# Fitting an antibody to a bacterial regulator

A phenylalanine, set on a helix just after two acidic residues, is the landmark of this site on a transcriptional regulator from Acidithiobacillaceae. The binder is an antibody Fv. All structures and outcomes here are model predictions, and none comes from an experiment.

Target sequence: MNLISYLDEFGNSALAQALGVTPSLISQWKTGRRNISPESAIRIERATAGAVTRAELRPDIFGPLHHEPQDRGAA

Starting design: VH: EVKLEESGGGLVQPGGSMKLSCVASRFDFQFVEMNWVRQSPEKGLEWVAQIKVKSKSYATHYAESVKGRFTISRDDSKSSVYLQMNNLRAEDTGIYYCTGKLFLNWGQGTLVTVSA VL: DIVMTQAAPSVPVTPGESVSISCRSSKSLVDSKGKNYLYWFLQRPGQSPQLLIYRATKRMSGVPDRFSGSGSGTAFTLRISRVEAEDVGVYYCMQLYEYPYTFGAGTKLELK

This is the structural model for those sequences.
């Protein structure tokens, strides 16, 4: 599921507590006001037990891979 | 690649007891609510029990058919969830899966057979 | 307890056809915010169940768009367009509206 759908289901505070971050940071990620770092994407995946994956959060870095070269960063 | 691995199943006589274990890896187990779900040919899939996390005081919920006989517990230091099953009946026979929240991740199951 | 009814125990299908699988609940699964707590699972032969659809209509990541969920309240449908061989297995609906959580009896999708 995407991050918005997950937070709609479980709330911002639960994820913030699991990650040791503020609910404000979770809200900034949800709205796109702050980018999710690759490290944070991995932590979110672990905290959500794979409900929200790093590939879903950062497809430019972790996207669907057949171990093919991808033009990541051509944003 | 979340991993859940159930163990502890086997053959037991009616009225007997058995304890199932599930070891989790590759996720932050301590923040994830855990469930047991069983499956039999006669009844299909049946939710059995849930245990919440420390921030929810490890609250538990049970299906009526197992309430008073089964106890779900967890040990976050071992990334493990358990199901203590007492006073077992033939209708408790089935494959027991441990699952995470929203039933997204499932183990392969452990078989429990209750037969005379 | 909420009773989940899947009236068809099996549905035979030819590859490339479309099918619908029905699920009914004995109680409305919609909350005050309009959210339907109905979930669809597929269990392929020899595998553990896999969540396909959450909140009645939302596909999990990696689920093909030929799967779609619809319905609200007490009546729900899973539609599979252009069925493929990999779609065979048993489809379960499940409610997460209230404890105890309950499943339908399952509908087996079989190739002719």
């Amino acid at each position: 599921m995407n991050l918005i759908s997950y937070l709609d289901e479980f709330g911002n505070s639960a994820l913030a507590q699991a990650l040791g971050v503020t609910p404000s940071l979770i809200s900034q990620w949800k709205t796109g006001r702050r980018n999710i770092s690759p490290e944070s994407a991995i932590r979110i995946e672990r905290a959500t037990a794979g409900a929200v994956t790093r590939a879903e959060l950062r497809p430019d870095i972790f996207g669907p891979l057949h171990h093919e070269p991808q033009d990541r960063g051509a944003a | 690649e979340v991993k859940l691995e159930e163990s502890g199943g086997g053959l037991v006589q009616p009225g007997g007891s058995m304890k199932l274990s599930c070891v989790a890896s590759r996720f932050d187990f301590q923040f994830v609510e855990m469930n047991w779900v069983r499956q039999s040919p006669e009844k299909g899939l049946e939710w059995v029990a849930q245990i919440k996390v420390k921030s929810k005081s490890y609250a538990t919920h049970y299906a009526e058919s197992v309430k008073g006989r089964f106890t779900i517990s967890r040990d976050d230091s071992k990334s493990s969830v358990y199901l203590q099953m007492n006073n077992l009946r033939a209708e408790d026979t089935g494959i027991y899966y441990c699952t995470g929240k929203l039933f997204l991740n499932w183990g392969q199951g452990t078989l429990v057979t209750v037969s005379a | 307890d909420i009773v989940m009814t899947q009236a068809a125990p099996s549905v035979p299908v030819t590859p490339g056809e479309s099918v619908s699988i029905s699920c009914r609940s004995s109680k409305s699964l919609v909350d005050s915010k309009g959210k339907n707590y109905l979930y669809w699972f597929l269990q392929r032969p020899g595998q553990s169940p896999q969540l396909l659809i959450y909140r009645a209509t939302k596909r999990m990541s990696g689920v093909p768009d030929r799967f779609s969920g619809s319905g609200s309240g007490t009546a729900f449908t899973l539609r599979i367009s252009r069925v493929e061989a990999e779609d065979v297995g048993v489809y379960y609906c499940m409610q997460l509206y209230e404890y105890p959580y309950t499943f339908g009896a399952g509908t087996k999708l079989e190739l002719k």

Numbering runs sequentially along each chain and follows no antibody convention. Each variant is built on, and compared with, the template, meaning the best design so far.

## Arg46, Met1 and the acidic residues

Q: Heavy-chain Asp28 holds target Arg46 by a salt bridge and a backbone hydrogen bond and touches Ala47, while light-chain Tyr54 rests on target Met1. What happens with proline in place of Asp28 and leucine in place of Tyr54?

A: Predicted affinity is far lower, and no reliable complex emerges. Proline has neither a charge nor a backbone NH, so it may undo the pairing with Arg46, though losing the tyrosine ring could also matter.

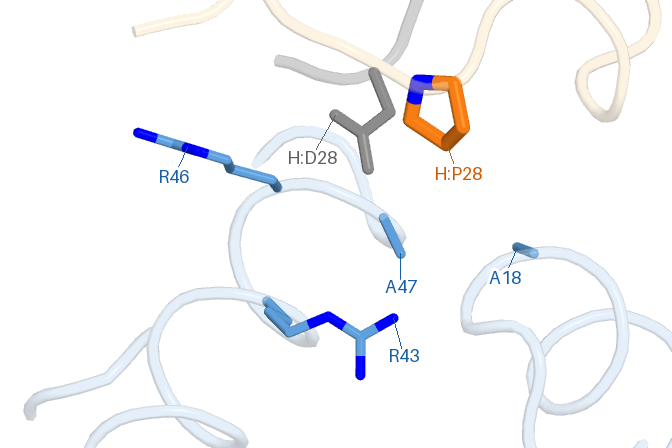
Proline (orange) in place of heavy-chain Asp28 (gray), with target Ala18, Arg43, Arg46 and Ala47 in blue. The close-ups each come from a single predicted structure, whose polar contacts are dashed; the discussion ignores those that don't recur across predictions.

Q: Light-chain Tyr37 grazes target Glu9, and light-chain Ser61 hydrogen-bonds to target Glu56. What about histidine in place of Tyr37 and proline in place of Ser61?

A: Predicted affinity is about unchanged, and the template stays. His37 still only brushes Glu9, Pro61 lies against target Met1, and light-chain Arg55 gains packing with Glu9. The new packing may offset the lost hydrogen bond.

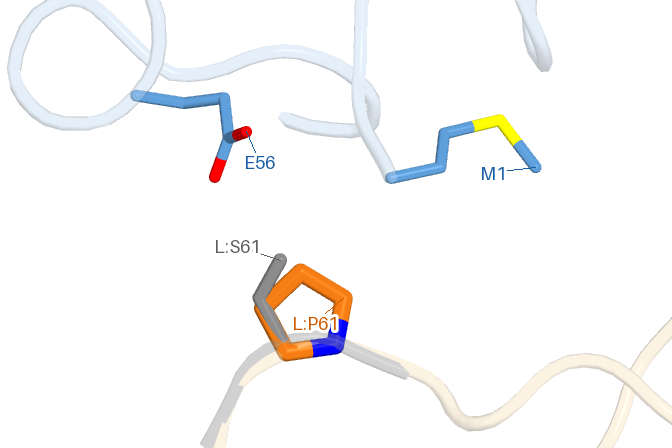
Proline in place of light-chain Ser61, with target Met1 and Glu56.

Q: Light-chain Lys35 forms a salt bridge with target Asp8 and bonds to its backbone, while light-chain Tyr39 hydrogen-bonds to target Glu9. How do serine in place of Lys35 and glycine in place of Tyr39 fare?

A: The variant is far inferior by the score and cannot be placed with confidence. Serine probably cannot replace lysine's reach and charge, and glycine may leave a cavity.

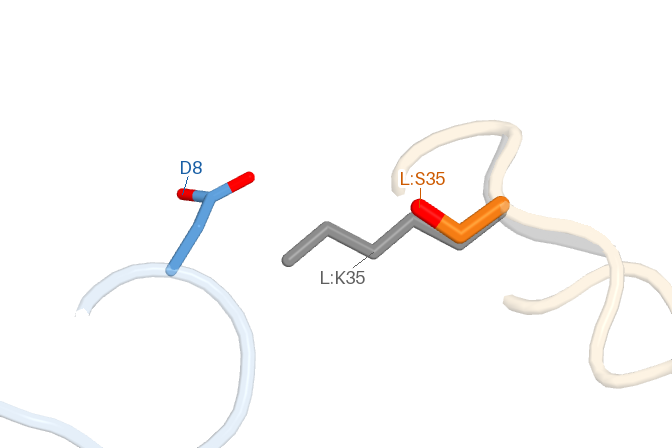
Serine in place of light-chain Lys35, overlaid on the template's pose, with target Asp8.

## Around the Ala49 to Ala51 loop

Q: Heavy-chain Leu104 sits against target Ala51, and light-chain Tyr37 skims target Glu9. What follows from tyrosine in place of Leu104 and glutamate in place of Tyr37?

A: Predicted affinity is lower, and the new contacts are uncertain. Tyrosine may crowd the loop, or glutamate may repel Glu9.

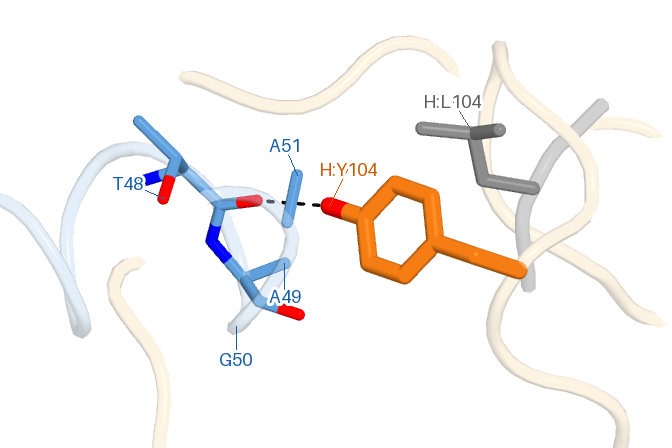
Tyrosine in place of heavy-chain Leu104, with target Thr48 through Ala51.

Q: Heavy-chain Phe27 covers target Ala49, and light-chain Tyr39 bonds to target Glu9. What does asparagine in place of each do?

A: By the score, this variant is far inferior, with no dependable binding geometry. A small polar amide is plausibly a poor partner for alanine's methyl group, but either lost ring could be responsible.

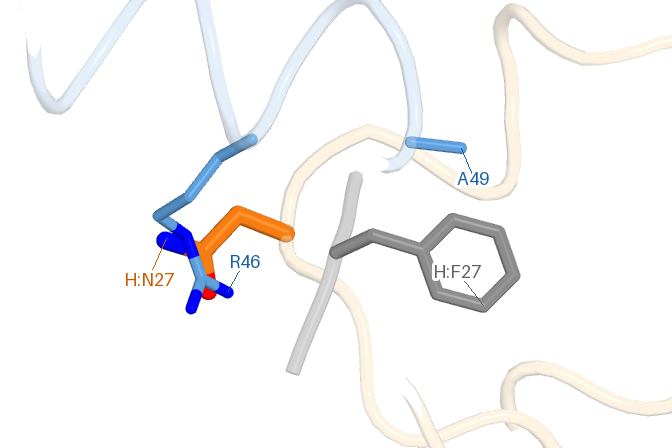
Asparagine in place of heavy-chain Phe27, overlaid on the template's pose, with target Arg46 and Ala49.

Q: Heavy-chain Leu104 touches target Ala51, and light-chain Ser61 bonds to target Glu56. What about lysine in place of Leu104 with proline in place of Ser61?

A: Predicted affinity is much lower, and the arrangement is unresolved. The same proline is tolerated in an earlier pair, so suspicion falls on lysine, which would bring a charge to a nonpolar contact.

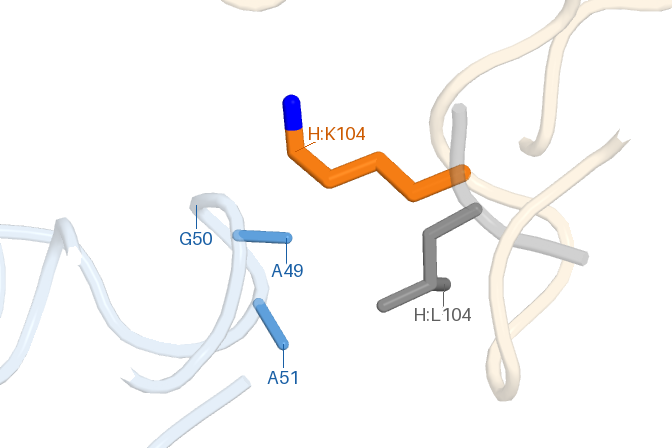
Lysine in place of heavy-chain Leu104, with target Ala49, Gly50 and Ala51.

Q: Heavy-chain Leu104 meets target Ala51, and light-chain Lys35 pairs with target Asp8. How do glycine in place of Leu104 and tyrosine in place of Lys35 compare with the template?

A: They are far inferior by the score and yield no trustworthy structure. One swap removes a hydrophobic side chain and the other a complementary charge, and either loss could be costly.

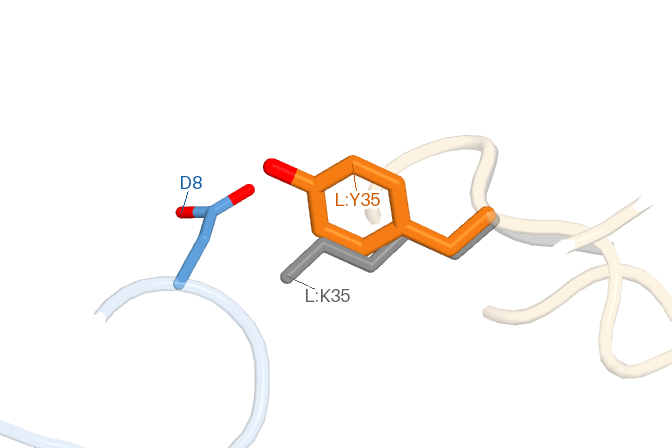
Tyrosine in place of light-chain Lys35, overlaid on the template's pose, with target Asp8.

## The Phe10 and Met1 patch

Q: Heavy-chain Leu102 nestles against target Met1, Glu9 and Phe10, and heavy-chain Leu104 against Ala51. What comes of phenylalanine in place of Leu102 and isoleucine in place of Leu104?

A: Far lower predicted affinity results, with no convincing fit. Both swaps preserve hydrophobic character, which suggests a problem of shape: a rigid ring at 102, or branching near the backbone at 104.

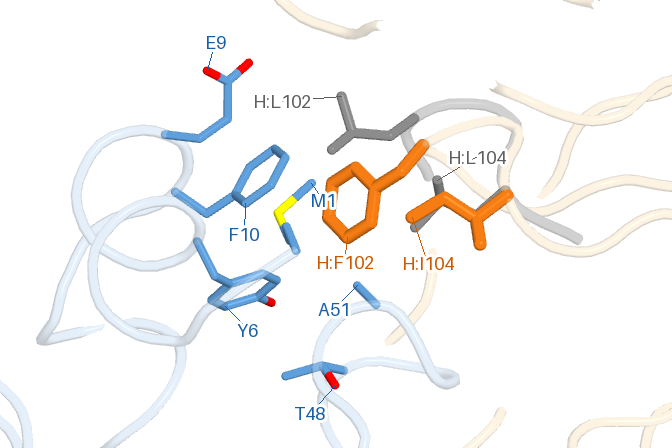
Phenylalanine and isoleucine in place of heavy-chain Leu102 and Leu104, with target Met1, Glu9, Phe10 and Ala51.

Q: Heavy-chain Lys101 leans on target Phe10, and light-chain Met60 scarcely reaches target Met1. What happens with glutamine in place of Lys101 and phenylalanine in place of Met60?

A: Predicted affinity is higher, and both swaps enter the template. Gln101 keeps the Phe10 contact and hydrogen-bonds to target Tyr6. Phe60 packs against Met1, while light-chain Ser61 loses its bond to target Glu56. A neutral amide may suit this aromatic patch better than a charge, and rings pair well with methionine, but the two contributions cannot be separated.

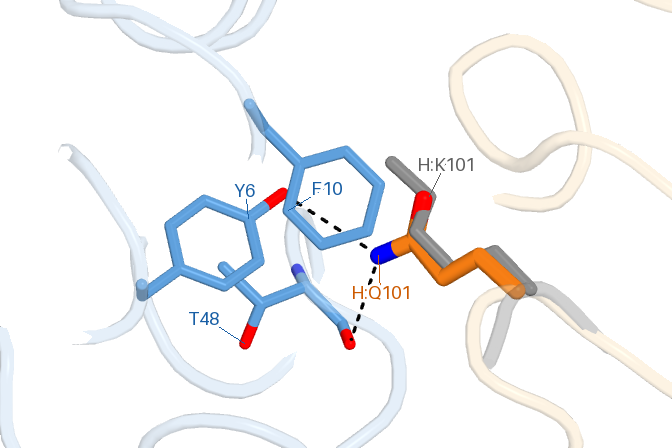
Glutamine in place of heavy-chain Lys101, with target Tyr6, Phe10 and Thr48.

## The first heavy-chain loop and contacts across the site

Q: Heavy-chain Asp28 engages target Arg46 and Ala47, and light-chain Tyr39 bonds to target Glu9. What about glycine in place of Asp28 and leucine in place of Tyr39?

A: The pair is far inferior by the score, leaving the binder's position in doubt. Glycine gives up the salt bridge and may loosen the loop, while leucine may fill tyrosine's space poorly.

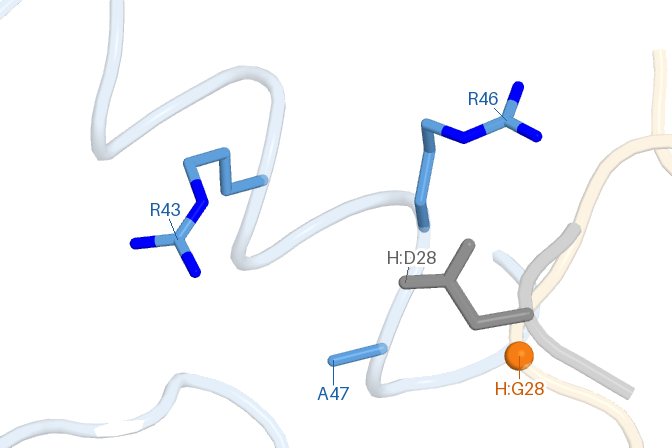
Glycine in place of heavy-chain Asp28, with target Arg43, Arg46 and Ala47.

Q: Heavy-chain Asp28 pairs with target Arg46, and heavy-chain Leu102 contacts target Met1, Glu9 and Phe10. How do glutamate in place of Asp28 and phenylalanine in place of Leu102 fare?

A: Predicted affinity is much lower, and no contacts can be assigned reliably. Glutamate keeps the charge but may be too long. Phenylalanine at 102 now appears in two poor variants, though never alone.

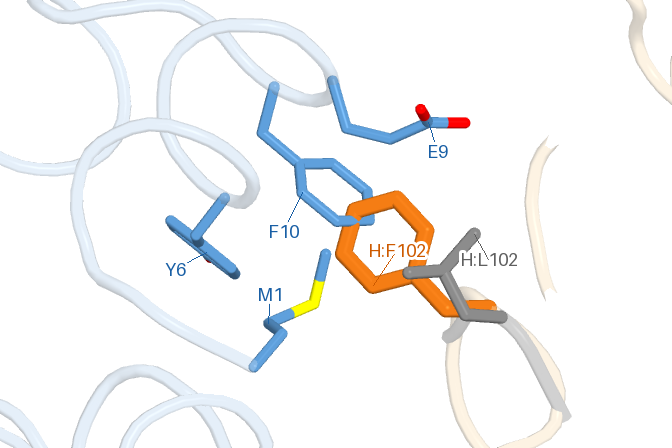
Phenylalanine in place of heavy-chain Leu102, overlaid on the template's pose, with target Met1, Tyr6, Glu9 and Phe10.

Q: Heavy-chain Phe27 rests on target Ala49, and light-chain Ser61 now bonds to the backbone of target Met1. What follows from tryptophan in place of Phe27 and tyrosine in place of Ser61?

A: The variant is inferior by the score. Trp27 still meets Ala49, and Tyr61 lies against target Ala55 and Glu56. Light-chain Tyr54 gains a bond to the backbone of target Asn2, and light-chain Phe60 reaches target Ala51. However, heavy-chain Gln101 leaves target Phe10, and hydrogen bonds disappear from heavy-chain Asn105 to the target's Ala49 backbone and from light-chain Tyr39 to target Glu9. The larger rings may shift the binder, trading central contacts for peripheral ones.

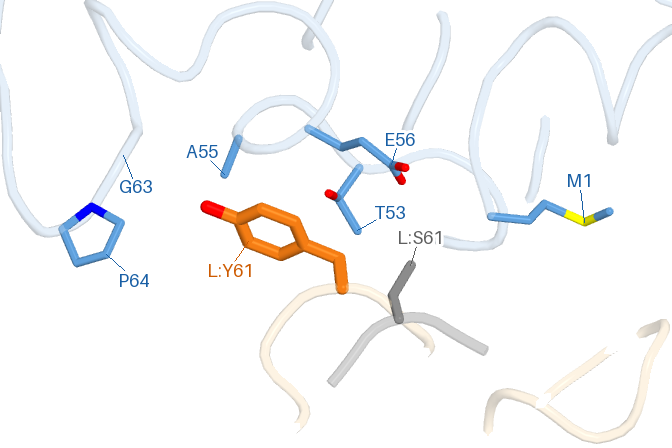
Tyrosine in place of light-chain Ser61, with target Met1, Ala55 and Glu56.

Q: Heavy-chain Phe27 contacts target Ala49, and heavy-chain Ser55 just brushes target Gln17. What does aspartate in place of each do?

A: Predicted affinity is far lower, with no credible complex. As with asparagine at 27, losing the nonpolar cover over Ala49 is a plausible cause, although the added charge at 55 may contribute.

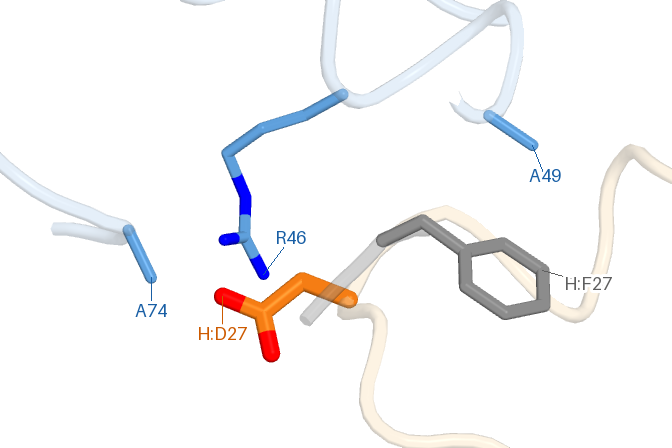
Aspartate in place of heavy-chain Phe27, overlaid on the template's pose, with target Arg46 and Ala49.

Q: Heavy-chain Val32 touches target Ala49, and heavy-chain Leu102 meets target Met1, Glu9 and Phe10. What comes of isoleucine in place of Val32 and methionine in place of Leu102?

A: This variant is far superior by the score and becomes the template. Ile32 reaches target Thr48 as well as Ala49, and Met102 keeps leucine's partners. Light-chain Tyr54 and Arg55 gain packing against Glu9, which loses its hydrogen bond to light-chain Tyr39. Slightly more bulk at 32 and a flexible chain at 102 may together allow a closer fit.

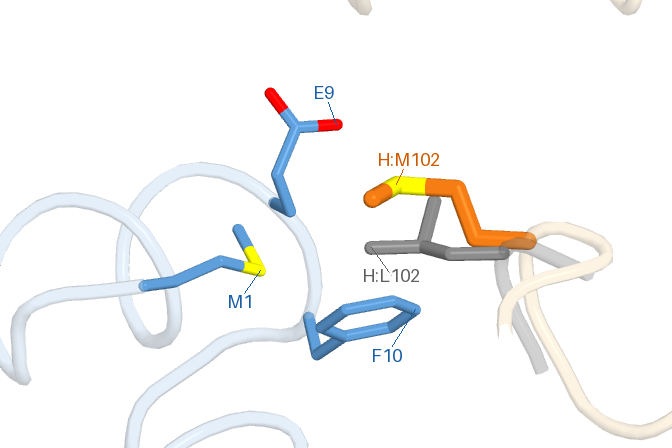
Methionine in place of heavy-chain Leu102, with target Met1, Glu9 and Phe10.

Q: Heavy-chain Phe31 lies on target Ala18, and light-chain Tyr54 on target Met1 and Glu9. What about methionine in place of Phe31 and lysine in place of Tyr54?

A: Much lower predicted affinity follows, and the binding mode is unclear. Lysine could in principle pair with Glu9, but one or both flat rings probably supply packing that the flexible replacements cannot.

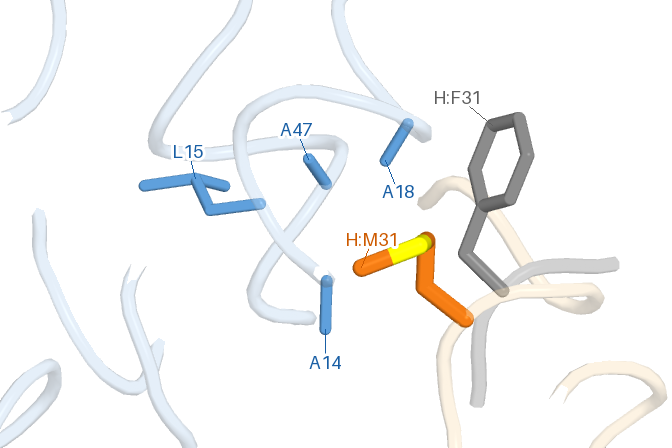
Methionine in place of heavy-chain Phe31, with target Ala14, Leu15, Ala18 and Ala47.

## The whole interface

The best design carries heavy-chain Ile32, Gln101 and Met102 with light-chain Phe60. Its predicted affinity is far higher than the starting design's, and its interface is modelled with confidence.

Final design: VH: EVKLEESGGGLVQPGGSMKLSCVASRFDFQFIEMNWVRQSPEKGLEWVAQIKVKSKSYATHYAESVKGRFTISRDDSKSSVYLQMNNLRAEDTGIYYCTGQMFLNWGQGTLVTVSA VL: DIVMTQAAPSVPVTPGESVSISCRSSKSLVDSKGKNYLYWFLQRPGQSPQLLIYRATKRFSGVPDRFSGSGSGTAFTLRISRVEAEDVGVYYCMQLYEYPYTFGAGTKLELK

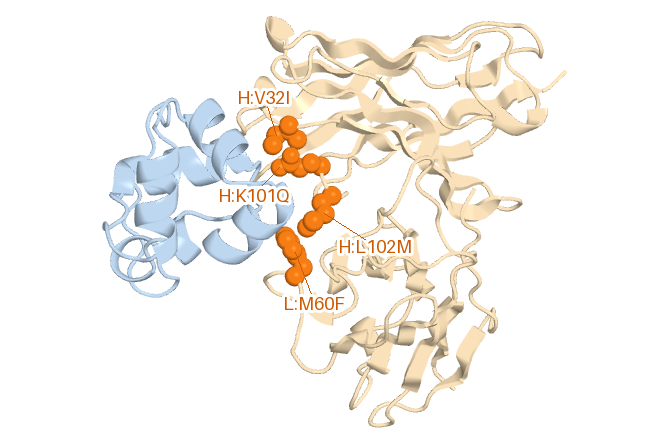
The final complex, with the target pale blue, the binder pale orange and side chains that differ from the start as orange spheres.

The predictions favor close, uncharged packing at the centre. On the heavy chain, that means flexible methionine at 102 against target Met1, Glu9 and Phe10, and an amide at 101 for target Tyr6. Nonpolar heavy-chain Phe27, Ile32 and Leu104 cover the target from Thr48 to Ala51. Aromatic rings at light-chain 54 and 60 meet target Met1, and another at heavy-chain 31 meets target Ala18.

Around this centre they favor matched charges: heavy-chain Asp28 for target Arg46, and light-chain Lys35 and Arg55 for the target's Asp8 and Glu9 patch.

They disfavor small polar residues at heavy-chain 27, phenylalanine at 102, and the replacements tried for heavy-chain Asp28 and Leu104 or light-chain Lys35 and Tyr54. Light-chain Tyr39 also seems worth keeping, even though its hydrogen bond appears dispensable. Because every swap comes paired with another, each single-position preference remains an inference.